# Mutating a nanobody against a Cro/C1-type helix-turn-helix protein

Our target was a Cro/C1-type helix-turn-helix DNA-binding protein from Bacteroidota, possibly one domain of a larger chain. Its site was a mostly helical surface, with exposed leucines bordered by charged and polar residues.

The target sequence: MEKELNEIKKQLTARIHLVFLKDFNGNKTLFARTVGCDEKAIRLLFDFGQGMSLNLLLKISRAIGKTPSELLDGLALPHDVEVPLPNKRKPTKKG

The starting nanobody: QVQLQESGGGLVQPGGSLRLSCAASGFTFSTYYMSWVRQAPGEGREWVSTISNDGSKTYYADSVKGRFTIARDNVKNTLYLLMDSLKSDDTAVYYCARLDDSPKGRVYWGQGTQVTVSS

A model of the two together, with the target as the first chain:
Amino acid sequence: MEKELNEIKKQLTARIHLVFLKDFNGNKTLFARTVGCDEKAIRLLFDFGQGMSLNLLLKISRAIGKTPSELLDGLALPHDVEVPLPNKRKPTKKG
Amino acid sequence: QVQLQESGGGLVQPGGSLRLSCAASGFTFSTYYMSWVRQAPGEGREWVSTISNDGSKTYYADSVKGRFTIARDNVKNTLYLLMDSLKSDDTAVYYCARLDDSPKGRVYWGQGTQVTVSS
């Protein structure tokens, strides 16, 4: 659980960081102003493994032009054990 | 499967130099942005540097600007970090990372290589 939470945080942060580099040329001052936060918050954000508030996520989402749904796409805790399809009913042909 | 194998770490004195390598396999290396991150004992991971897929754009954390150089060889599928003017604060495990901005894309991390800067 703790390890999976930390990985999700790292993945989310990495996605935001890549947009920060590509669209803001790594300019922390410009990014912070566009998001509506101080530069300290940006430094803490990019300290991979740190969580962020919902408010900060929403501000970042607006600033970079990606919805929270897009940013979180495919990032989920393994809440459900992967429920196997009925493998005795479905032929799992290789290839 | 994505594989990232860091090497080149070691013990070096302050002011010294070191070159890290990251051998990549299991994916088309030349289409991905690549990064170095590092983790000092008891700390979170800190971003160090990123290079674009074709190498035309490079980015550095303020703490390493002017001292570190990121490079890549898309023929040999290898990422490099040239470290000069090393300080004790640079002591960390250094990880190679493959970035991905595609939908549902995930970052992959290597297992890391230890750099120790000690007098």

Residues are numbered sequentially along each chain, without an antibody scheme. The nanobody's CDRs and part of its framework covered the target's Leu18 and Leu21, while CDR3 also reached target Gln11, Arg15 and Asp73. Every structure and outcome here was computed, and none was tested experimentally.

## L99F

The first candidate put phenylalanine in place of CDR3's Leu99, which rested against target Leu18. Predicted affinity was about the same, so the start remained the working design. The ring met target Phe48 instead, apparently trading one hydrophobic contact for another.

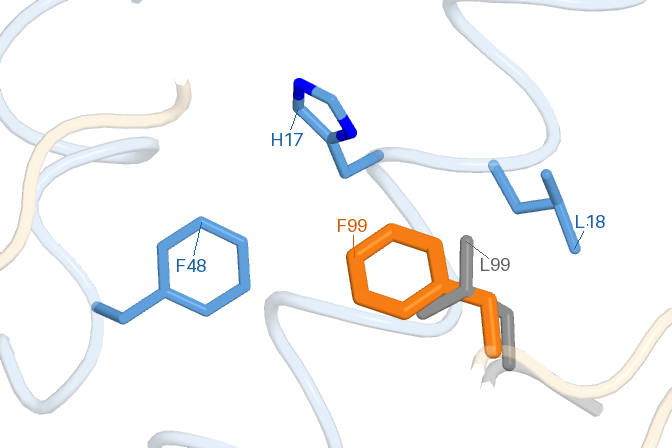
L99F, with the old side chain gray, the new one orange, and target His17, Leu18 and Phe48 blue. Only one of the repeated predictions is pictured each time, with dashes for its possible hydrogen bonds; the text goes by what most predictions agree on, which may be fewer bonds.

## G105W

Gly105 in CDR3, whose backbone hydrogen-bonded to target Arg15, became tryptophan. This candidate was a poorer predicted binder. It could not be placed reliably on the target, so we can only suspect that the loop needed glycine's compactness or backbone freedom.

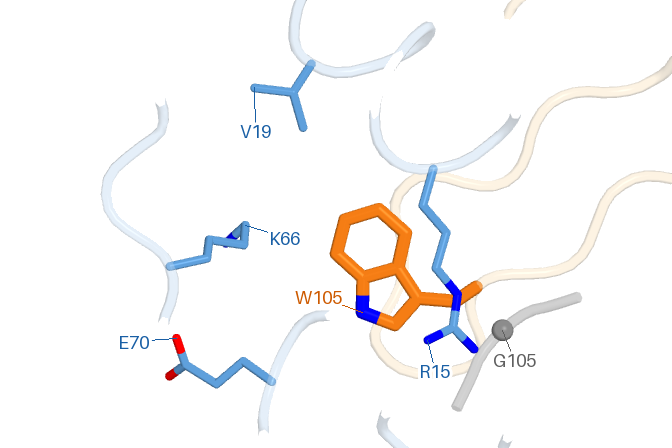
G105W with target Arg15, Val19, Lys66 and Glu70.

## T50I

In CDR2, Thr50 touched target Leu21 and was changed to isoleucine. The mutation was predicted to impair binding. No dependable pose emerged; although isoleucine suits a leucine neighbor chemically, its extra bulk may have fitted badly.

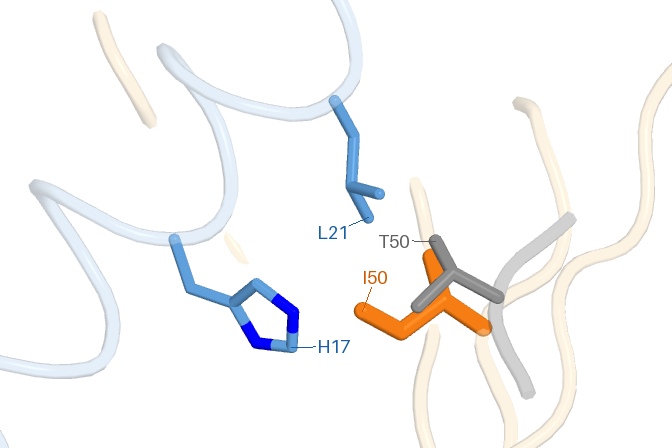
T50I beside target His17 and Leu21.

## D100E and R106L

Two CDR3 residues changed together: Asp100, which only grazed target Leu18, became glutamate, and Arg106, which lay against target Gln11, became leucine. Predicted affinity was far lower. The binding geometry was uncertain, and neither mutation could be blamed individually.

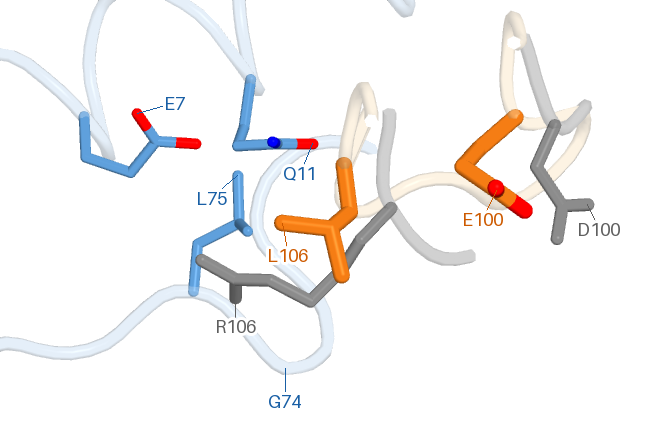
D100E and R106L laid onto the earlier design's pose, with target Glu7, Gln11, Gly74 and Leu75.

## G105D and V107Q

Next, in CDR3, Gly105 became aspartate and Val107 glutamine. Their backbones had hydrogen-bonded to target Arg15 and Gln11, respectively, and the valine had touched target Ala14. The candidate was predicted to bind far more weakly, and its placement was unresolved. Losing glycine's flexibility or putting an amide against a nonpolar spot could each have contributed.

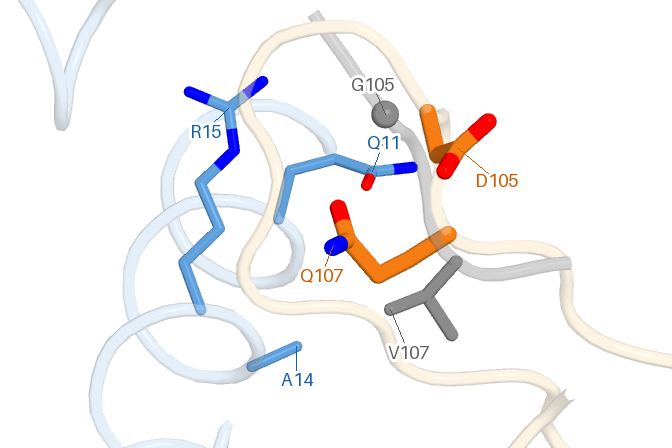
G105D and V107Q with target Gln11, Ala14 and Arg15.

## D101Q

Glutamine replaced CDR3's Asp101, which contacted target Leu18 and formed a salt bridge with target Lys22. This was expected to reduce affinity. There was no trustworthy structure to inspect, but removing the charge opposite the lysine was a plausible cause.

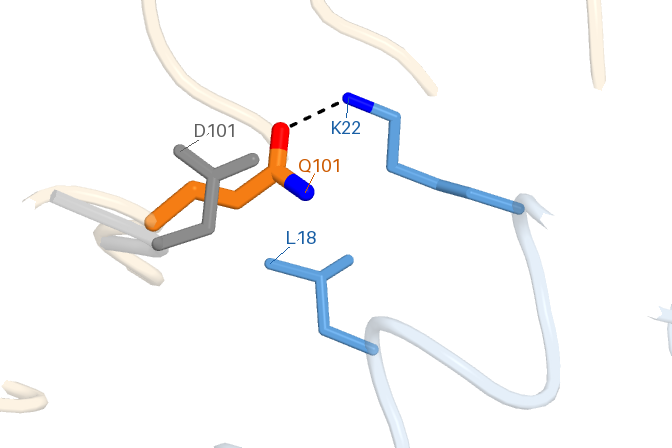
D101Q near target Leu18 and Lys22.

## K104R and R106A

Here CDR3's Lys104, lying against target Asp73, became arginine, while Arg106, against target Gln11, became alanine. Predicted affinity was essentially unchanged, and the start stayed the working design. Arg104 formed a salt bridge with Asp73, Ala106 scarcely reached Gln11, and framework Trp109 picked up target Lys10. Gains and losses may have cancelled.

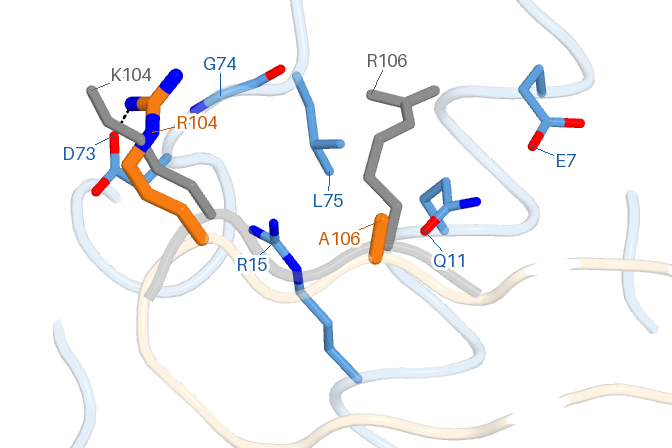
K104R and R106A with target residues including Gln11, Arg15 and Asp73.

## Y59I and V107L

CDR2's Tyr59, which leaned on target Leu21 and Asn25, became isoleucine. Alongside it, leucine replaced CDR3's Val107, which touched target Ala14 and hydrogen-bonded through its backbone to target Gln11. The pair was predicted to impair binding. No convincing arrangement on the target was found. The loss of the broad aromatic ring, a poor fit for the longer leucine, or both may have been responsible.

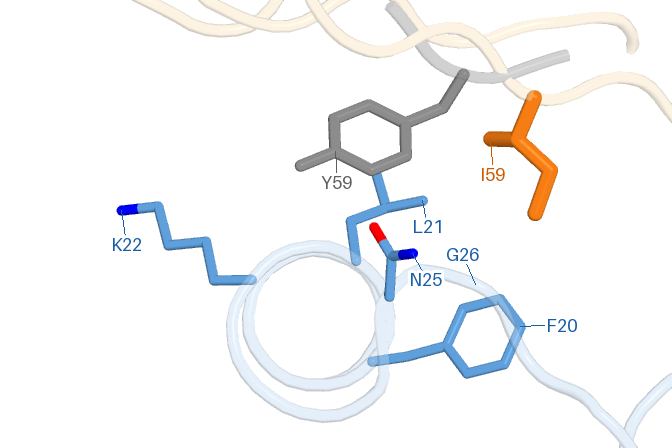
Y59I with target Phe20, Leu21, Lys22, Asn25 and Gly26.

## N53E and K104R

Arginine again replaced CDR3's Lys104, beside target Asp73, now paired with glutamate at CDR2's Asn53, which had no persistent target contact. This candidate was a better predicted binder and became the working design. Arg104 added a salt bridge to Asp73, a pairing that suits its broad, charged guanidinium group, while Glu53 found no steady partner. The bridge seemed the likelier explanation, but neither mutation was tested alone.

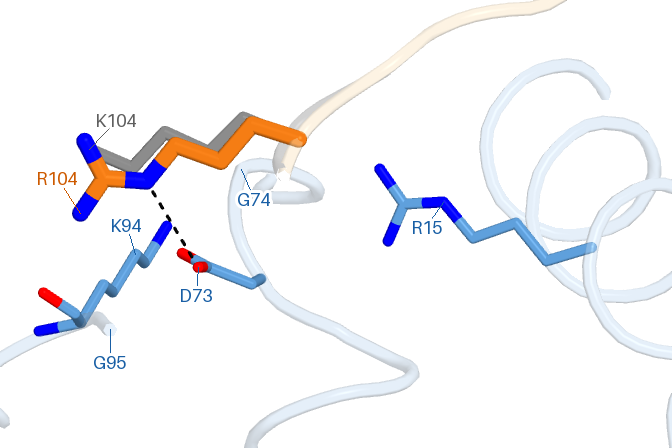
K104R with target residues including Arg15, Asp73 and Gly74.

## D101N and R104S

This candidate changed two charged CDR3 residues. Asp101, touching target Leu18 and paired with target Lys22, became asparagine, and Arg104, paired with target Asp73, became serine. Predicted affinity was lower than for the new working design. Asn101 contacted target Arg15 and Leu18 and hydrogen-bonded to the Arg15 backbone, while Ser104 made hydrogen bonds to Asp73. These neutral interactions apparently did not make up for the lost salt bridges, though each mutation's share was unknown.

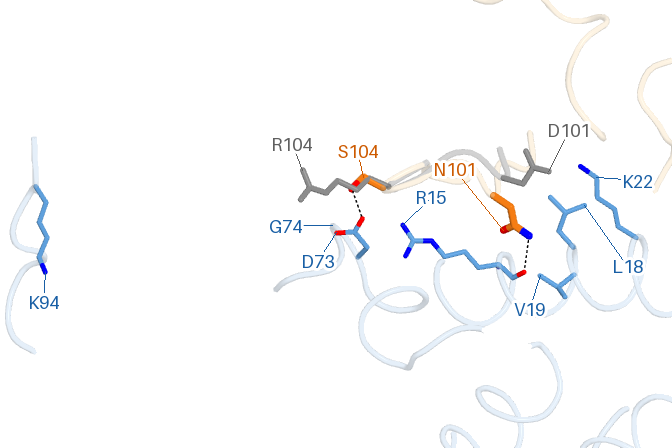
D101N and R104S with target residues including Arg15, Leu18, Lys22 and Asp73.

## R106Y

Tyrosine took the place of CDR3's Arg106, which ran alongside target Gln11. The candidate was predicted to bind more weakly. Tyr106 still touched Gln11, so the contacts did not explain the difference.

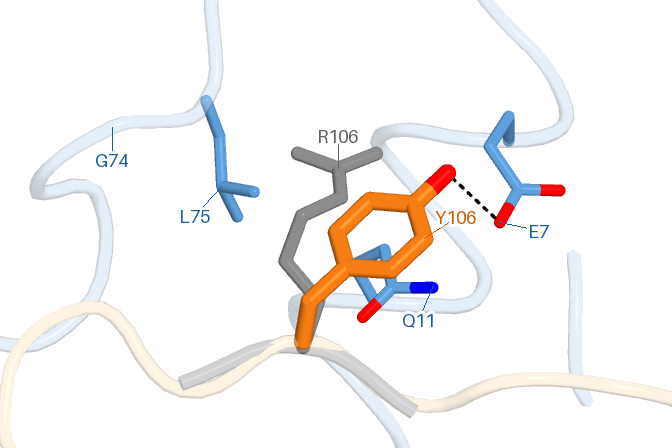
R106Y with target Glu7, Gln11, Gly74 and Leu75.

## R104Y

In the same loop, Arg104 lay against target Asp73 and formed a salt bridge with it. Changing it to tyrosine was expected to reduce affinity. The ring stayed against Asp73, but the bridge disappeared, and framework Trp47 lost its contact with target Leu21. Simply filling the space beside this aspartate seemed less useful than complementing its charge.

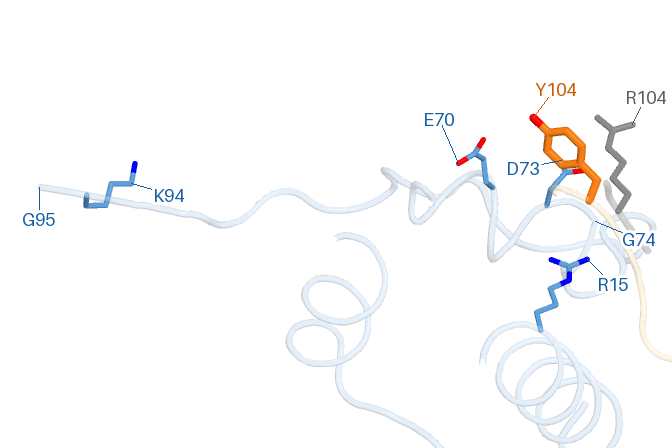
R104Y with target residues including Arg15, Glu70 and Asp73.

## D101Y

CDR3's Asp101, with its contact to target Leu18 and its salt bridge to target Lys22, was next changed to tyrosine. The result was a poorer predicted binder. Tyr101 spread across target Leu18, Val19 and Lys22 and hydrogen-bonded to target Asp23. The nanobody's Glu53 took over the pairing with Lys22, while framework Trp47 again parted from target Leu21.

A wider footprint at this position was therefore not enough. Every candidate that replaced Asp101 had lower predicted affinity, suggesting that a short, acidic side chain suited this spot.

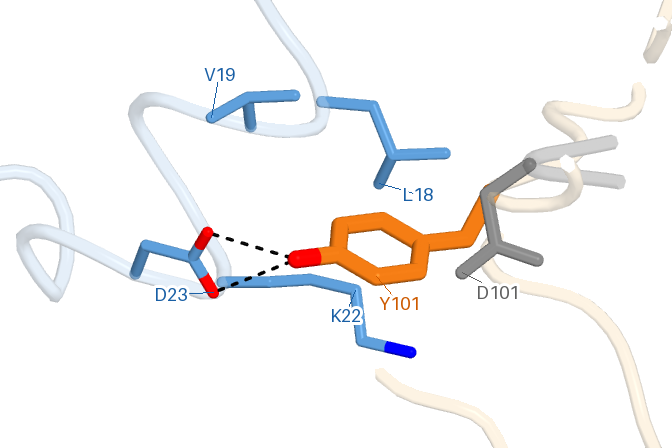
D101Y with target Leu18, Val19, Lys22 and Asp23.

## S102N

Ser102 in CDR3 had no lasting contact with the target and became asparagine. Predicted affinity stayed about level, and the mutation was not carried forward. Asn102 found no regular partner either, consistent with a position that contributed little to the interface.

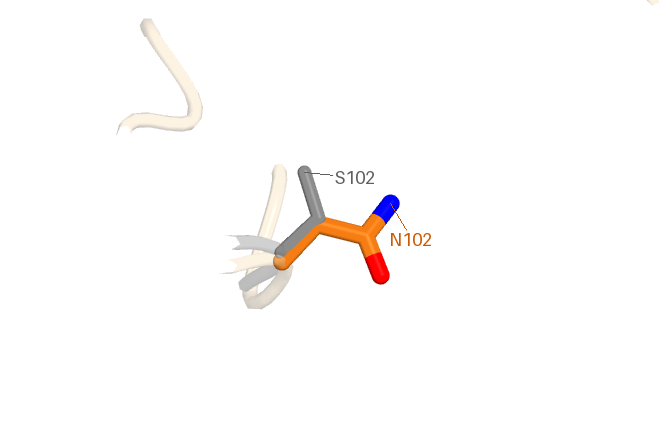
S102N, with no target residue near enough to be drawn.

## Y33W

In CDR1, Tyr33 rested on target Leu18 and Lys22 and was replaced by tryptophan. This mutation was predicted to improve binding and joined the working design. Trp33 kept both partners, and CDR2's Tyr59 gained a hydrogen bond to target Asn25. The larger indole ring may have covered the leucine and the lysine's hydrocarbon stem more fully, and the new hydrogen bond could also have helped.

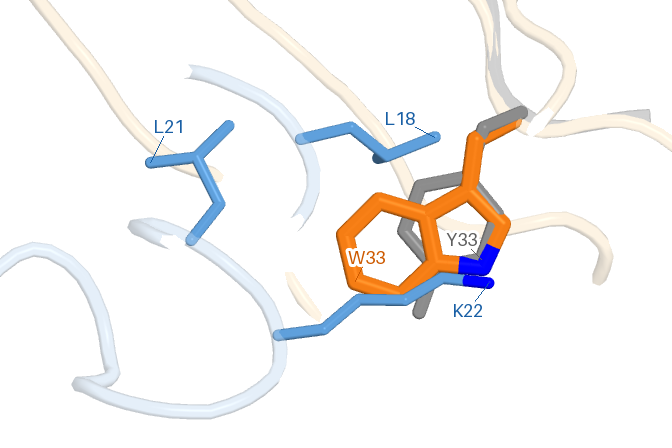
Y33W with target Leu18, Leu21 and Lys22.

## G105Y

With Trp33 in place, tyrosine replaced CDR3's Gly105, whose backbone hydrogen-bonded to target Arg15. Predicted affinity was far lower. Tyr105 preserved that bond and touched target Ala14, Arg15 and Leu18, but its neighbors in the loop paid for it. Asp101 lost contact with target Leu18, and Arg106 lost both its contact with target Gln11 and a hydrogen bond to the backbone of target Gly74.

A side chain here probably pushed the surrounding loop out of position. That reading also fitted the earlier candidates carrying tryptophan or aspartate at this site.

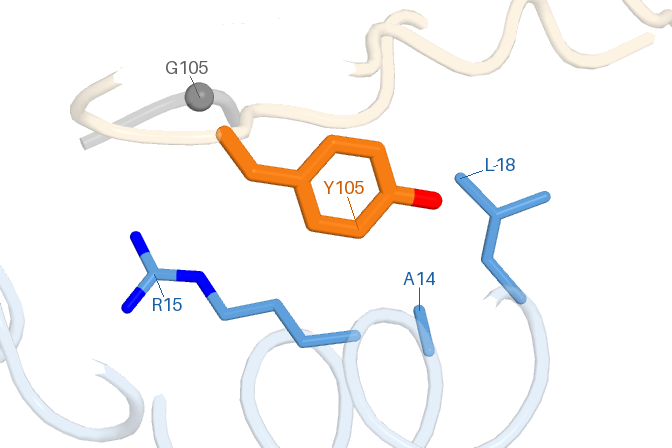
G105Y with target Ala14, Arg15 and Leu18.

## R106Y alongside Trp33

CDR3's Arg106 was again changed to tyrosine. In this working design, the arginine touched target Gln11 and hydrogen-bonded to the backbone of target Gly74. The mutation was predicted to impair binding. Tyr106 lay against target Gln11 and Leu75 but lacked the hydrogen bond. Since tyrosine had also fared poorly before that bond was evident, arginine's reach or charge may have mattered more generally.

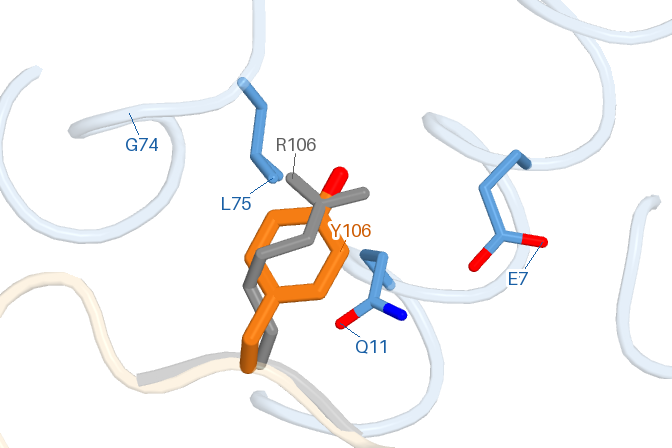
R106Y near target Glu7, Gln11, Gly74 and Leu75.

## The design with Y33W, N53E and K104R

The best design of the series carried these three mutations and was predicted to bind far more tightly than the start. Confidence in its modelled interface was moderate.

Its sequence: QVQLQESGGGLVQPGGSLRLSCAASGFTFSTYWMSWVRQAPGEGREWVSTISEDGSKTYYADSVKGRFTIARDNVKNTLYLLMDSLKSDDTAVYYCARLDDSPRGRVYWGQGTQVTVSS

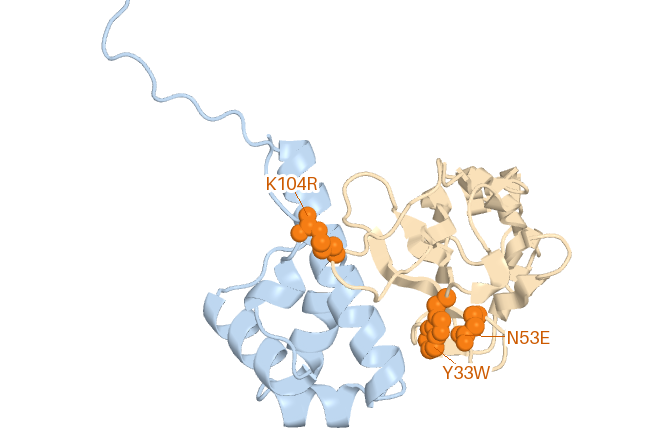
The whole final complex, with the target pale blue, the nanobody pale orange, and the side chains changed by Y33W, N53E and K104R as orange spheres.

## What this target wants from a binder

The predictions favored close-fitting cover for the target's two leucines. The nanobody's Trp33 and Leu99 lay over target Leu18, while its Trp47, Thr50 and Tyr59 surrounded target Leu21. A large aromatic side chain suited position 33, and position 99 accepted leucine or phenylalanine, but threonine was preferred to isoleucine at position 50.

Around that patch, the predictions favored complementary charges: aspartate at binder position 101 for target Lys22, and arginine at 104 for target Asp73. Framework Asp62 also paired with target Lys28, though it was never varied. In CDR3, Gly105 and Val107 made backbone hydrogen bonds to target Arg15 and Gln11, and arginine was preferred to tyrosine at 106.

The changes to avoid, by these predictions, were adding a side chain at binder position 105 and removing the charge at 101 or 104. Replacing Tyr59 or Val107 also looked risky, though they were changed only in double mutants. Above all, the predictions favored keeping the fit and charge pairs of CDR3 over adding aromatic contacts at their expense.